# Fitting a minibinder to a partly oily, partly acidic surface

The site on this target, a TerB family tellurite resistance protein from Hymenobacteraceae, mixes hydrophobic side chains with carboxylates. The former favour burial, while the latter resist losing their water, and a binder has to reconcile the two.

Target sequence: MPKYKLTWEEADAQFLEALLLATGGEGGATLQDVLLMADAIDGTVFTLEEVEQALEKLVAIDYVSVLKNKLSLSPTFHEANAQVEESTADQEQLLQSLQAQELTEQSIEEARSALKKYKLKNYYQQYQEQFGG

Starting minibinder, 81 residues: SRLMKNLLKRMVRNVGRRMKTPKGYAHVRKVVMILIEKIIEFVISYLENEKPGPKKEREYELRVAREVLEEKRREREAREQ

Structure prediction before any mutation:
Amino acid sequence: MPKYKLTWEEADAQFLEALLLATGGEGGATLQDVLLMADAIDGTVFTLEEVEQALEKLVAIDYVSVLKNKLSLSPTFHEANAQVEESTADQEQLLQSLQAQELTEQSIEEARSALKKYKLKNYYQQYQEQFGG
Amino acid sequence: SRLMKNLLKRMVRNVGRRMKTPKGYAHVRKVVMILIEKIIEFVISYLENEKPGPKKEREYELRVAREVLEEKRREREAREQ
């Protein structure tokens, strides 16, 4: 089922930044924590579709993993990020590093399988009820 | 890390704007609570793995830090139920 073009978008980098801040680089964060941090950094507000697509792509490249209601950063991300940190590190450079990562229909389908039990819509709605207008 | 420093700088600028409204204040308070929890987690990791010093002092500091972290986590879990 085609849902979207397999390209990296600005929202993906913004989501990854928010997750890095919400986890502190280690451990897990709820989706609510990630969405709070995105808003805290730049006032970024994601649609449900933007969150779903970011998660699918980030899981597909093994940057993000899911356990129950927690999202965490993987060793793969930390290894890649260490190389980026030897240069200027901002959102634009983060997006450029993501654009070098290959996305395929197969890797997205595997990510969707890994996310099957993650209650994304429920967590998103809980956040909106607490902080939405 | 440089990325983390960049994120914190951007957050500080945005938080200043948000503190001017009651809804923005509540949002910032929750952000600060999350950051405090992550700082405590960092302190625990430091005490377990990197801090030199007498074993008795380190064990006491770890016990205190873990108790504070547990309290913060229980408060968050109670709110989410």

All structures and outcomes here are computed predictions, plausible but untested by experiment. Each mutant is made from the best design so far, called the template, and compared with it. Mutations are always in the binder, and target residues are marked as such.

## Mutant 1

R2Y, R10H and H27Y — predicted call: worse. Neither the starting design nor this mutant has a reliable placement on the target, so contacts cannot explain the decline.

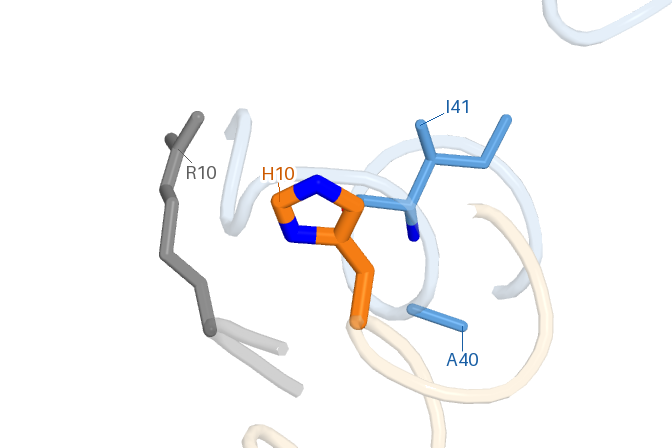
R10H near target Ala40 and Ile41, with the old binder laid onto the new pose; in close-ups the old side chain is gray, the new one orange and target residues blue. Dashes in these pictures mark polar contacts in a single prediction; some don't hold up in repeat predictions, and the text doesn't count them.

## Mutant 2

For N6A with R10H, the predicted verdict is an impaired binder. Placement remains uncertain. Both mutants so far remove the positive charge of Arg10, which may matter, although neither isolates it.

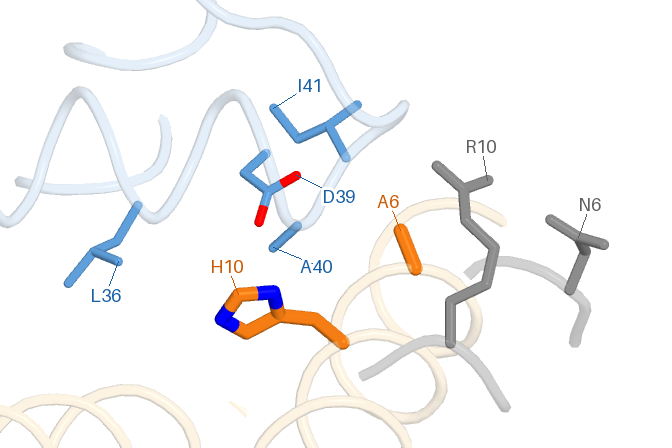
N6A and R10H near target Leu36, Asp39, Ala40 and Ile41, with the old binder overlaid on the new pose.

## Mutant 3

L7R, L8W and K30T are expected to lower affinity. Helix 1 trades leucines for a charge and a bulky ring, but without a dependable pose the cause stays open.

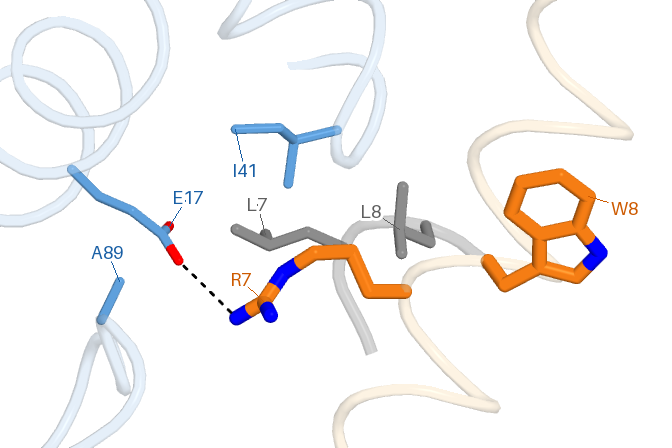
L7R and L8W near target Glu17, Ile41 and Ala89, with the old binder overlaid on the new pose.

## Mutant 4

Under R18N and K30R, the modelled interaction is essentially unaffected. One mutation removes a positive charge and the other conserves one, with no trustworthy contacts to interpret. Neither is kept.

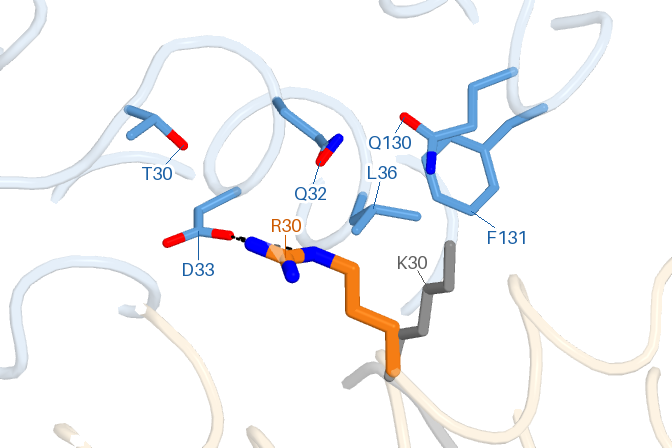
K30R near target Asp33, Leu36, Gln130 and Phe131.

## Mutant 5

With R10N and L35Y, predicted binding comes out weaker than for the template, which is still the starting design. Losing Arg10 again accompanies a decline, though the pose remains unresolved.

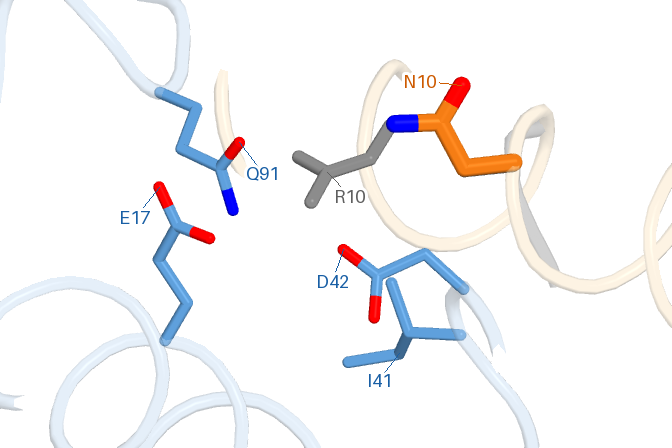
R10N near target Glu17, Ile41, Asp42 and Gln91.

## Mutant 6

K23E and L35R — predicted call: better. This becomes the template, and the binder now has a definite placement. Glu23 in helix 2 makes no lasting contact, while loop residue Arg35 just grazes target Asp33. Arginine may suit that acidic neighbourhood better than leucine, but so light a touch hardly explains the gain.

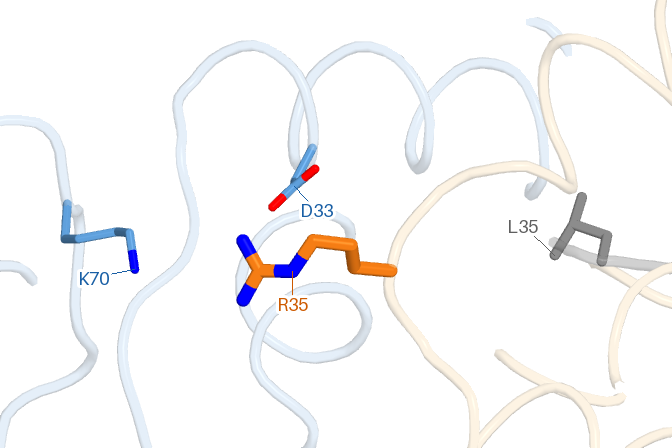
L35R near target Asp33 and Lys70, with the old binder overlaid on the new pose.

## Mutant 7

For M4Q with L7F, the predicted verdict is a severely impaired binder. In the template's helix 1, Met4 rests against target Leu20, Leu21 and Gly24, and Leu7 against target Glu17 and Leu21. The mutant loses its defined pose. A polar amide, a larger ring or both may fit this oily patch poorly.

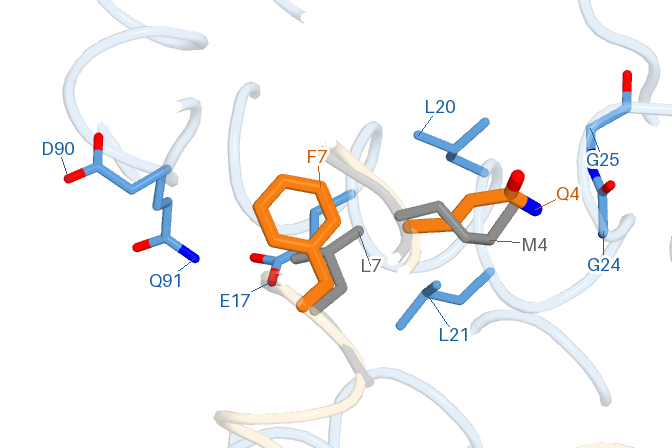
M4Q and L7F near target Glu17, Leu20, Leu21 and Gly24.

## Mutant 8

N14G and K38E are expected to lower affinity. Asn14 hydrogen-bonds to the backbone of target Asp39 and Ala40 and lies against target Ile41 and Asp42. Glycine only brushes target Ala40 and Ile41, and position 38 has no steady contact either way. Losing the amide probably outweighs the contacts gained by binder Leu7, Val31 and Arg35.

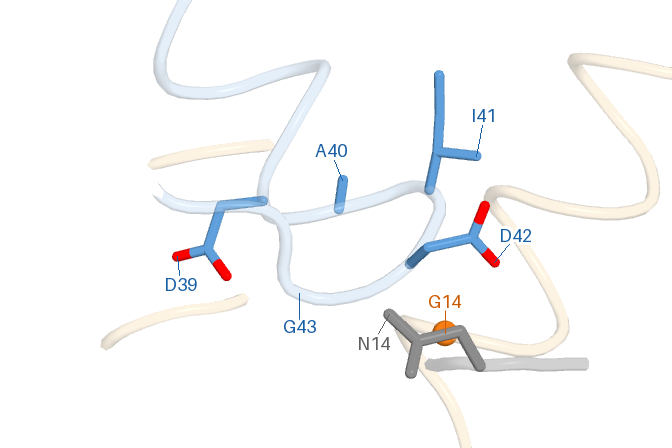
N14G beside target Asp39 through Gly43.

## Mutant 9

Under I34Q and R35E, the modelled interaction is strongly disfavoured, and placement becomes unreliable. In the template, Ile34 leans on target Leu36 and Arg35 skims target Asp33. Glutamine may spoil the hydrophobic contact, and glutamate may repel the aspartate.

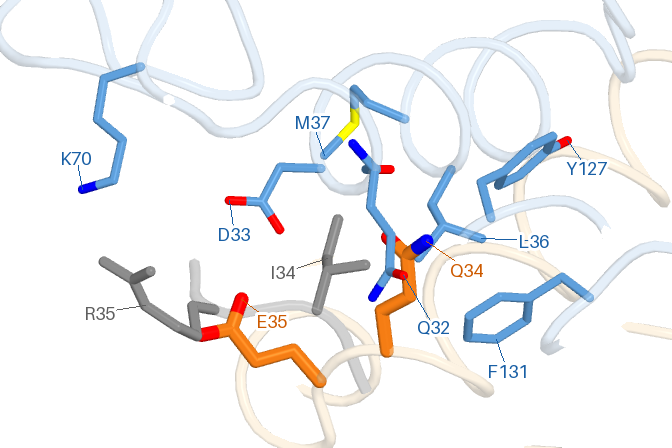
I34Q and R35E near target Asp33, Leu36 and Met37, with the mutant overlaid on the earlier pose.

## Mutant 10

With M11R and N14D, predicted binding comes out far weaker, and no clear pose survives. Met11 covers target Ala40 and Ile41, beside the backbone hydrogen bonds of Asn14. Arginine would bring charge onto a nonpolar surface, while aspartate lacks asparagine's side-chain donor. Either could be costly.

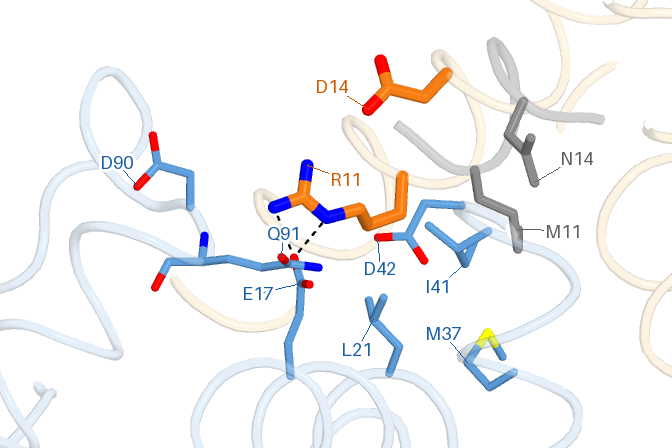
M11R and N14D near target Glu17, Met37, Ile41 and Asp42.

## Mutant 11

L3M and L7I — predicted call: no real difference. Met3 keeps leucine's contact with target Leu20 and adds target Leu94. Ile7 keeps target Glu17 and Leu21 and adds target Leu20 and Ile41. However, binder Arg2 loses hydrogen bonds to the target backbone, perhaps offsetting the extra packing. The template stays.

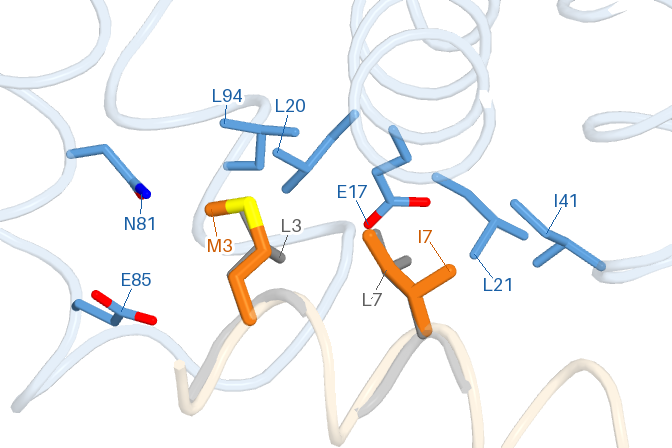
L3M and L7I near target Glu17, Leu20, Leu21, Ile41 and Leu94.

## Mutant 12

For S1I with L7I, the predicted verdict is an impaired binder, with an uncertain pose. Ser1 hydrogen-bonds to target Glu85, and isoleucine has no hydroxyl to offer. Since L7I is tolerated alongside L3M, suspicion leans toward S1I.

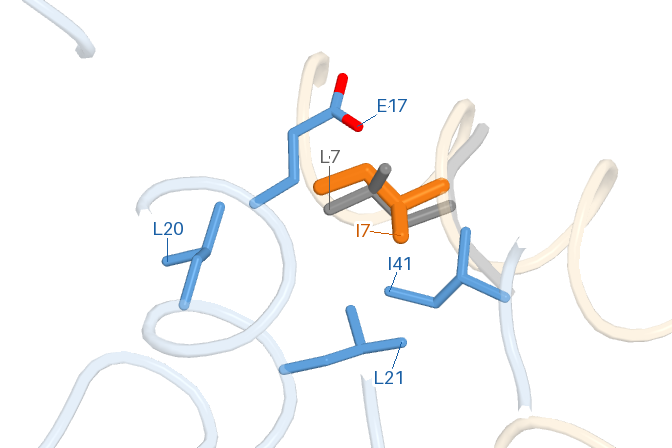
L7I near target Glu17, Leu20, Leu21 and Ile41.

## Mutant 13

S1R and K30R are expected to lower affinity. The template's Ser1 bonds to target Glu85 and its Lys30 lies against target Phe131, whereas the mutant cannot be placed reliably. K30R belongs to an earlier neutral pair, so replacing Ser1 is again the tentative explanation.

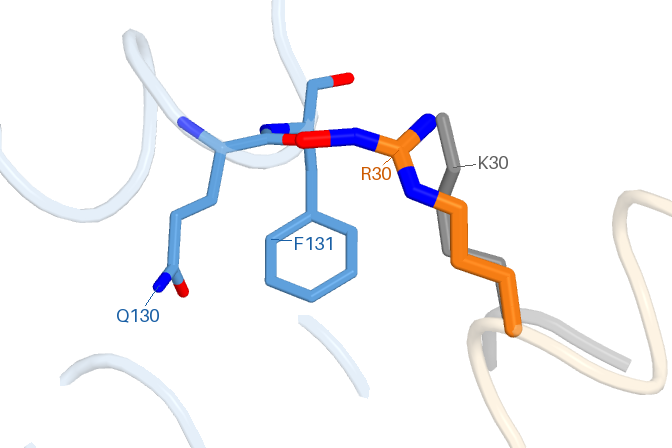
K30R near target Gln130 and Phe131.

## Mutant 14

Under H27F, E61F and E70A, the modelled interaction is strongly favoured, and all three enter the template. In helix 2, His27 gives up a hydrogen bond to target Asp39, and Phe27 instead settles against target Leu36, Asp39 and Ala40. Binder Leu7, Asn14 and Val31 also gain packing.

Broader hydrophobic contact is a plausible cause, since positions 61 and 70 in helix 4 have no steady target contact before or after. Still, removing their glutamates could ease repulsion from an acidic site, so the credit cannot be divided.

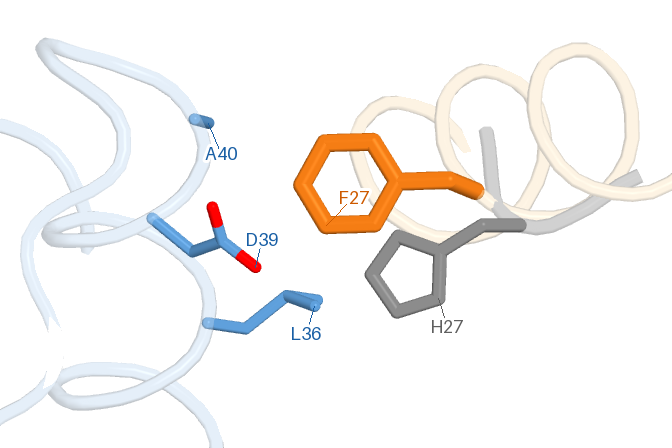
H27F near target Leu36, Asp39 and Ala40, with the old binder overlaid on the new pose.

## Mutant 15

With R2L, L7F and L8M, predicted binding comes out far weaker. Position 2 exchanges hydrogen bonds with target Glu85 for contact with target Ser87. Position 7 leaves target Glu17, Leu20 and Leu21 for target Met37, and position 8 loses target Leu21. Binder Met4 also loses both leucines, suggesting that helix 1 shifts. Both L7F mutants fare badly, though neither tests it alone.

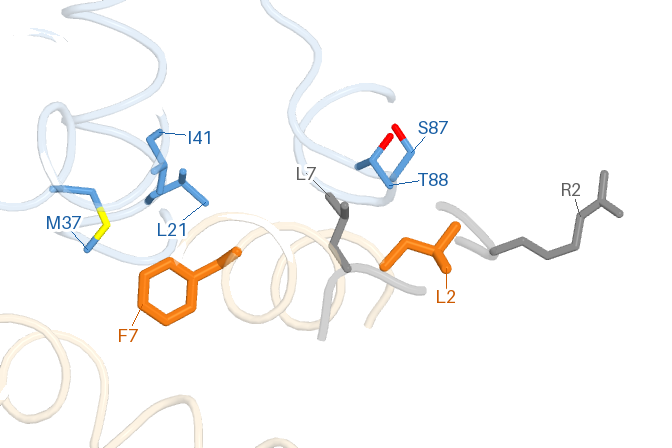
R2L and L7F near target Leu21, Met37 and Ser87, with the old binder overlaid on the new pose.

## Mutant 16

R2H and N14V — predicted call: far worse. The template's Arg2 hydrogen-bonds with target Glu85, and its Asn14 with the backbone of target Asp39 and Ala40. Histidine has less reach and valine's side chain cannot hydrogen-bond, which may explain why the mutant finds no settled pose.

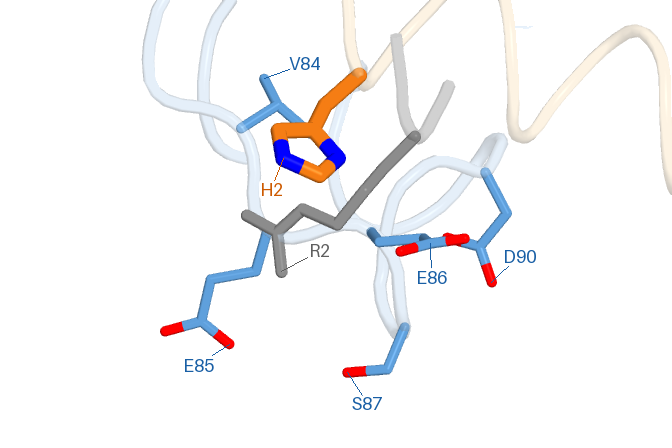
R2H near target Val84, Glu85, Glu86 and Ser87.

## Mutant 17

For N6E with A65S, the predicted verdict is an improved binder, and both are carried forward. Asn6 has no stable partner, but Glu6 lies against target Gln91. Binder Arg2 gains a hydrogen bond to the backbone of target Thr88, and Met11 gains packing with target Met37 and Ile41. Position 65 makes no lasting contact either way, so a better-seated helix 1 is the likelier reason.

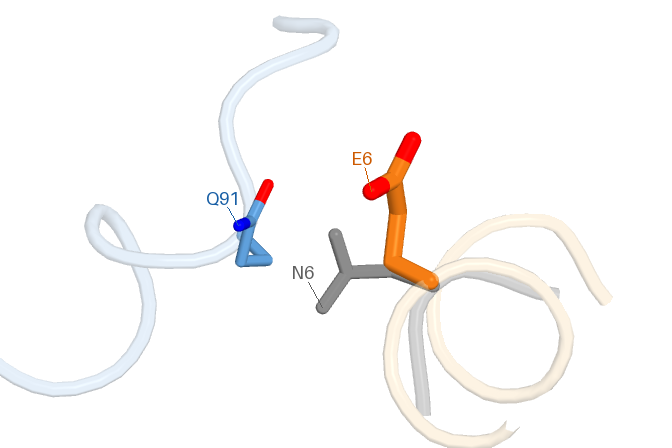
N6E beside target Gln91.

## Mutant 18

V15M and R35L are expected to lower affinity sharply. Met15 grazes target Ala40, where valine has no steady contact, and Leu35 meets target Met37 just as arginine does. Elsewhere, binder Met11 loses target Met37 and Ile41, and binder Lys30 loses target Leu36. Disturbed packing, the lost positive charge or both may be responsible.

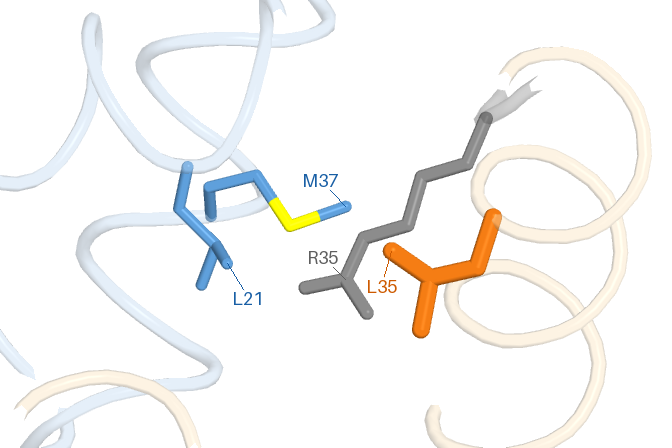
R35L near target Leu21 and Met37.

## Mutant 19

Under V15M, R35L and K51R, the modelled interaction is strongly disfavoured. Met15 and Leu35 behave as before, and binder Met11 again loses target Met37 and Ile41. Loop position 51 has no steady target partner as lysine or arginine, and the swap offers no rescue.

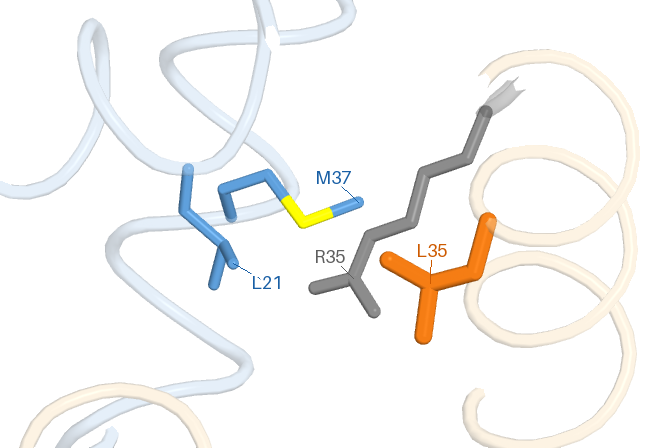
R35L in this mutant, beside target Leu21 and Met37.

## What this target wants

The best design is mutant 17, predicted to be far better than the start and confidently placed on the target. It carries N6E, K23E, H27F, L35R, E61F, A65S and E70A.

Final sequence: SRLMKELLKRMVRNVGRRMKTPEGYAFVRKVVMIRIEKIIEFVISYLENEKPGPKKEREYFLRVSREVLAEKRREREAREQ

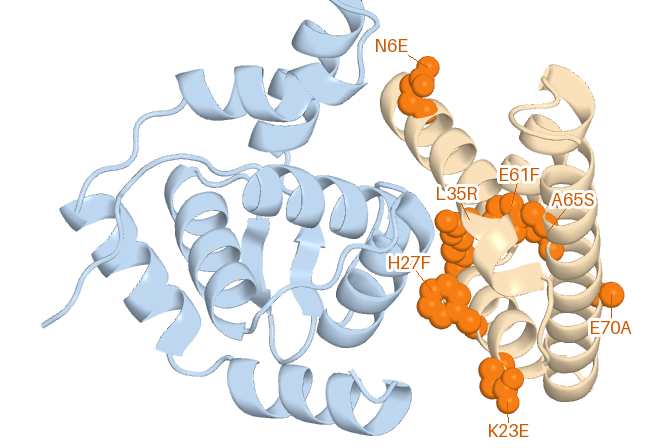
The final complex, with the target pale blue, the binder pale orange and side chains that differ from the start as orange spheres.

The predictions favour a hydrophobic face built mainly from helices 1 and 2. Binder Leu3, Met4, Leu7 and Leu8 supply aliphatic side chains to the patch around target Leu20 and Leu21. Binder Met11, Phe27, Val31 and Ile34 together cover target Leu36, Met37, Ala40 and Ile41, with a nonpolar ring apparently suiting position 27.

Around that face, they favour well-placed polar groups. Binder Asn14 offers an amide to the backbone of target Asp39 and Ala40, Arg2 bonds with target Glu85 and Thr88, and Glu6 meets target Gln91. Positive charges answer the acids: binder Arg10 forms salt bridges with target Glu17 and Asp42, and binder Arg18 with target Asp39, although an early mutant loses Arg18 without evident cost. Arginine also appears preferred at position 35.

The predictions argue against polar replacements at binder positions 4, 11 and 34, phenylalanine at 7, methionine at 15 paired with leucine at 35, and losing Ser1, Arg2, Arg10 or Asn14. Every mutant combines several mutations, so each single-position preference remains an inference.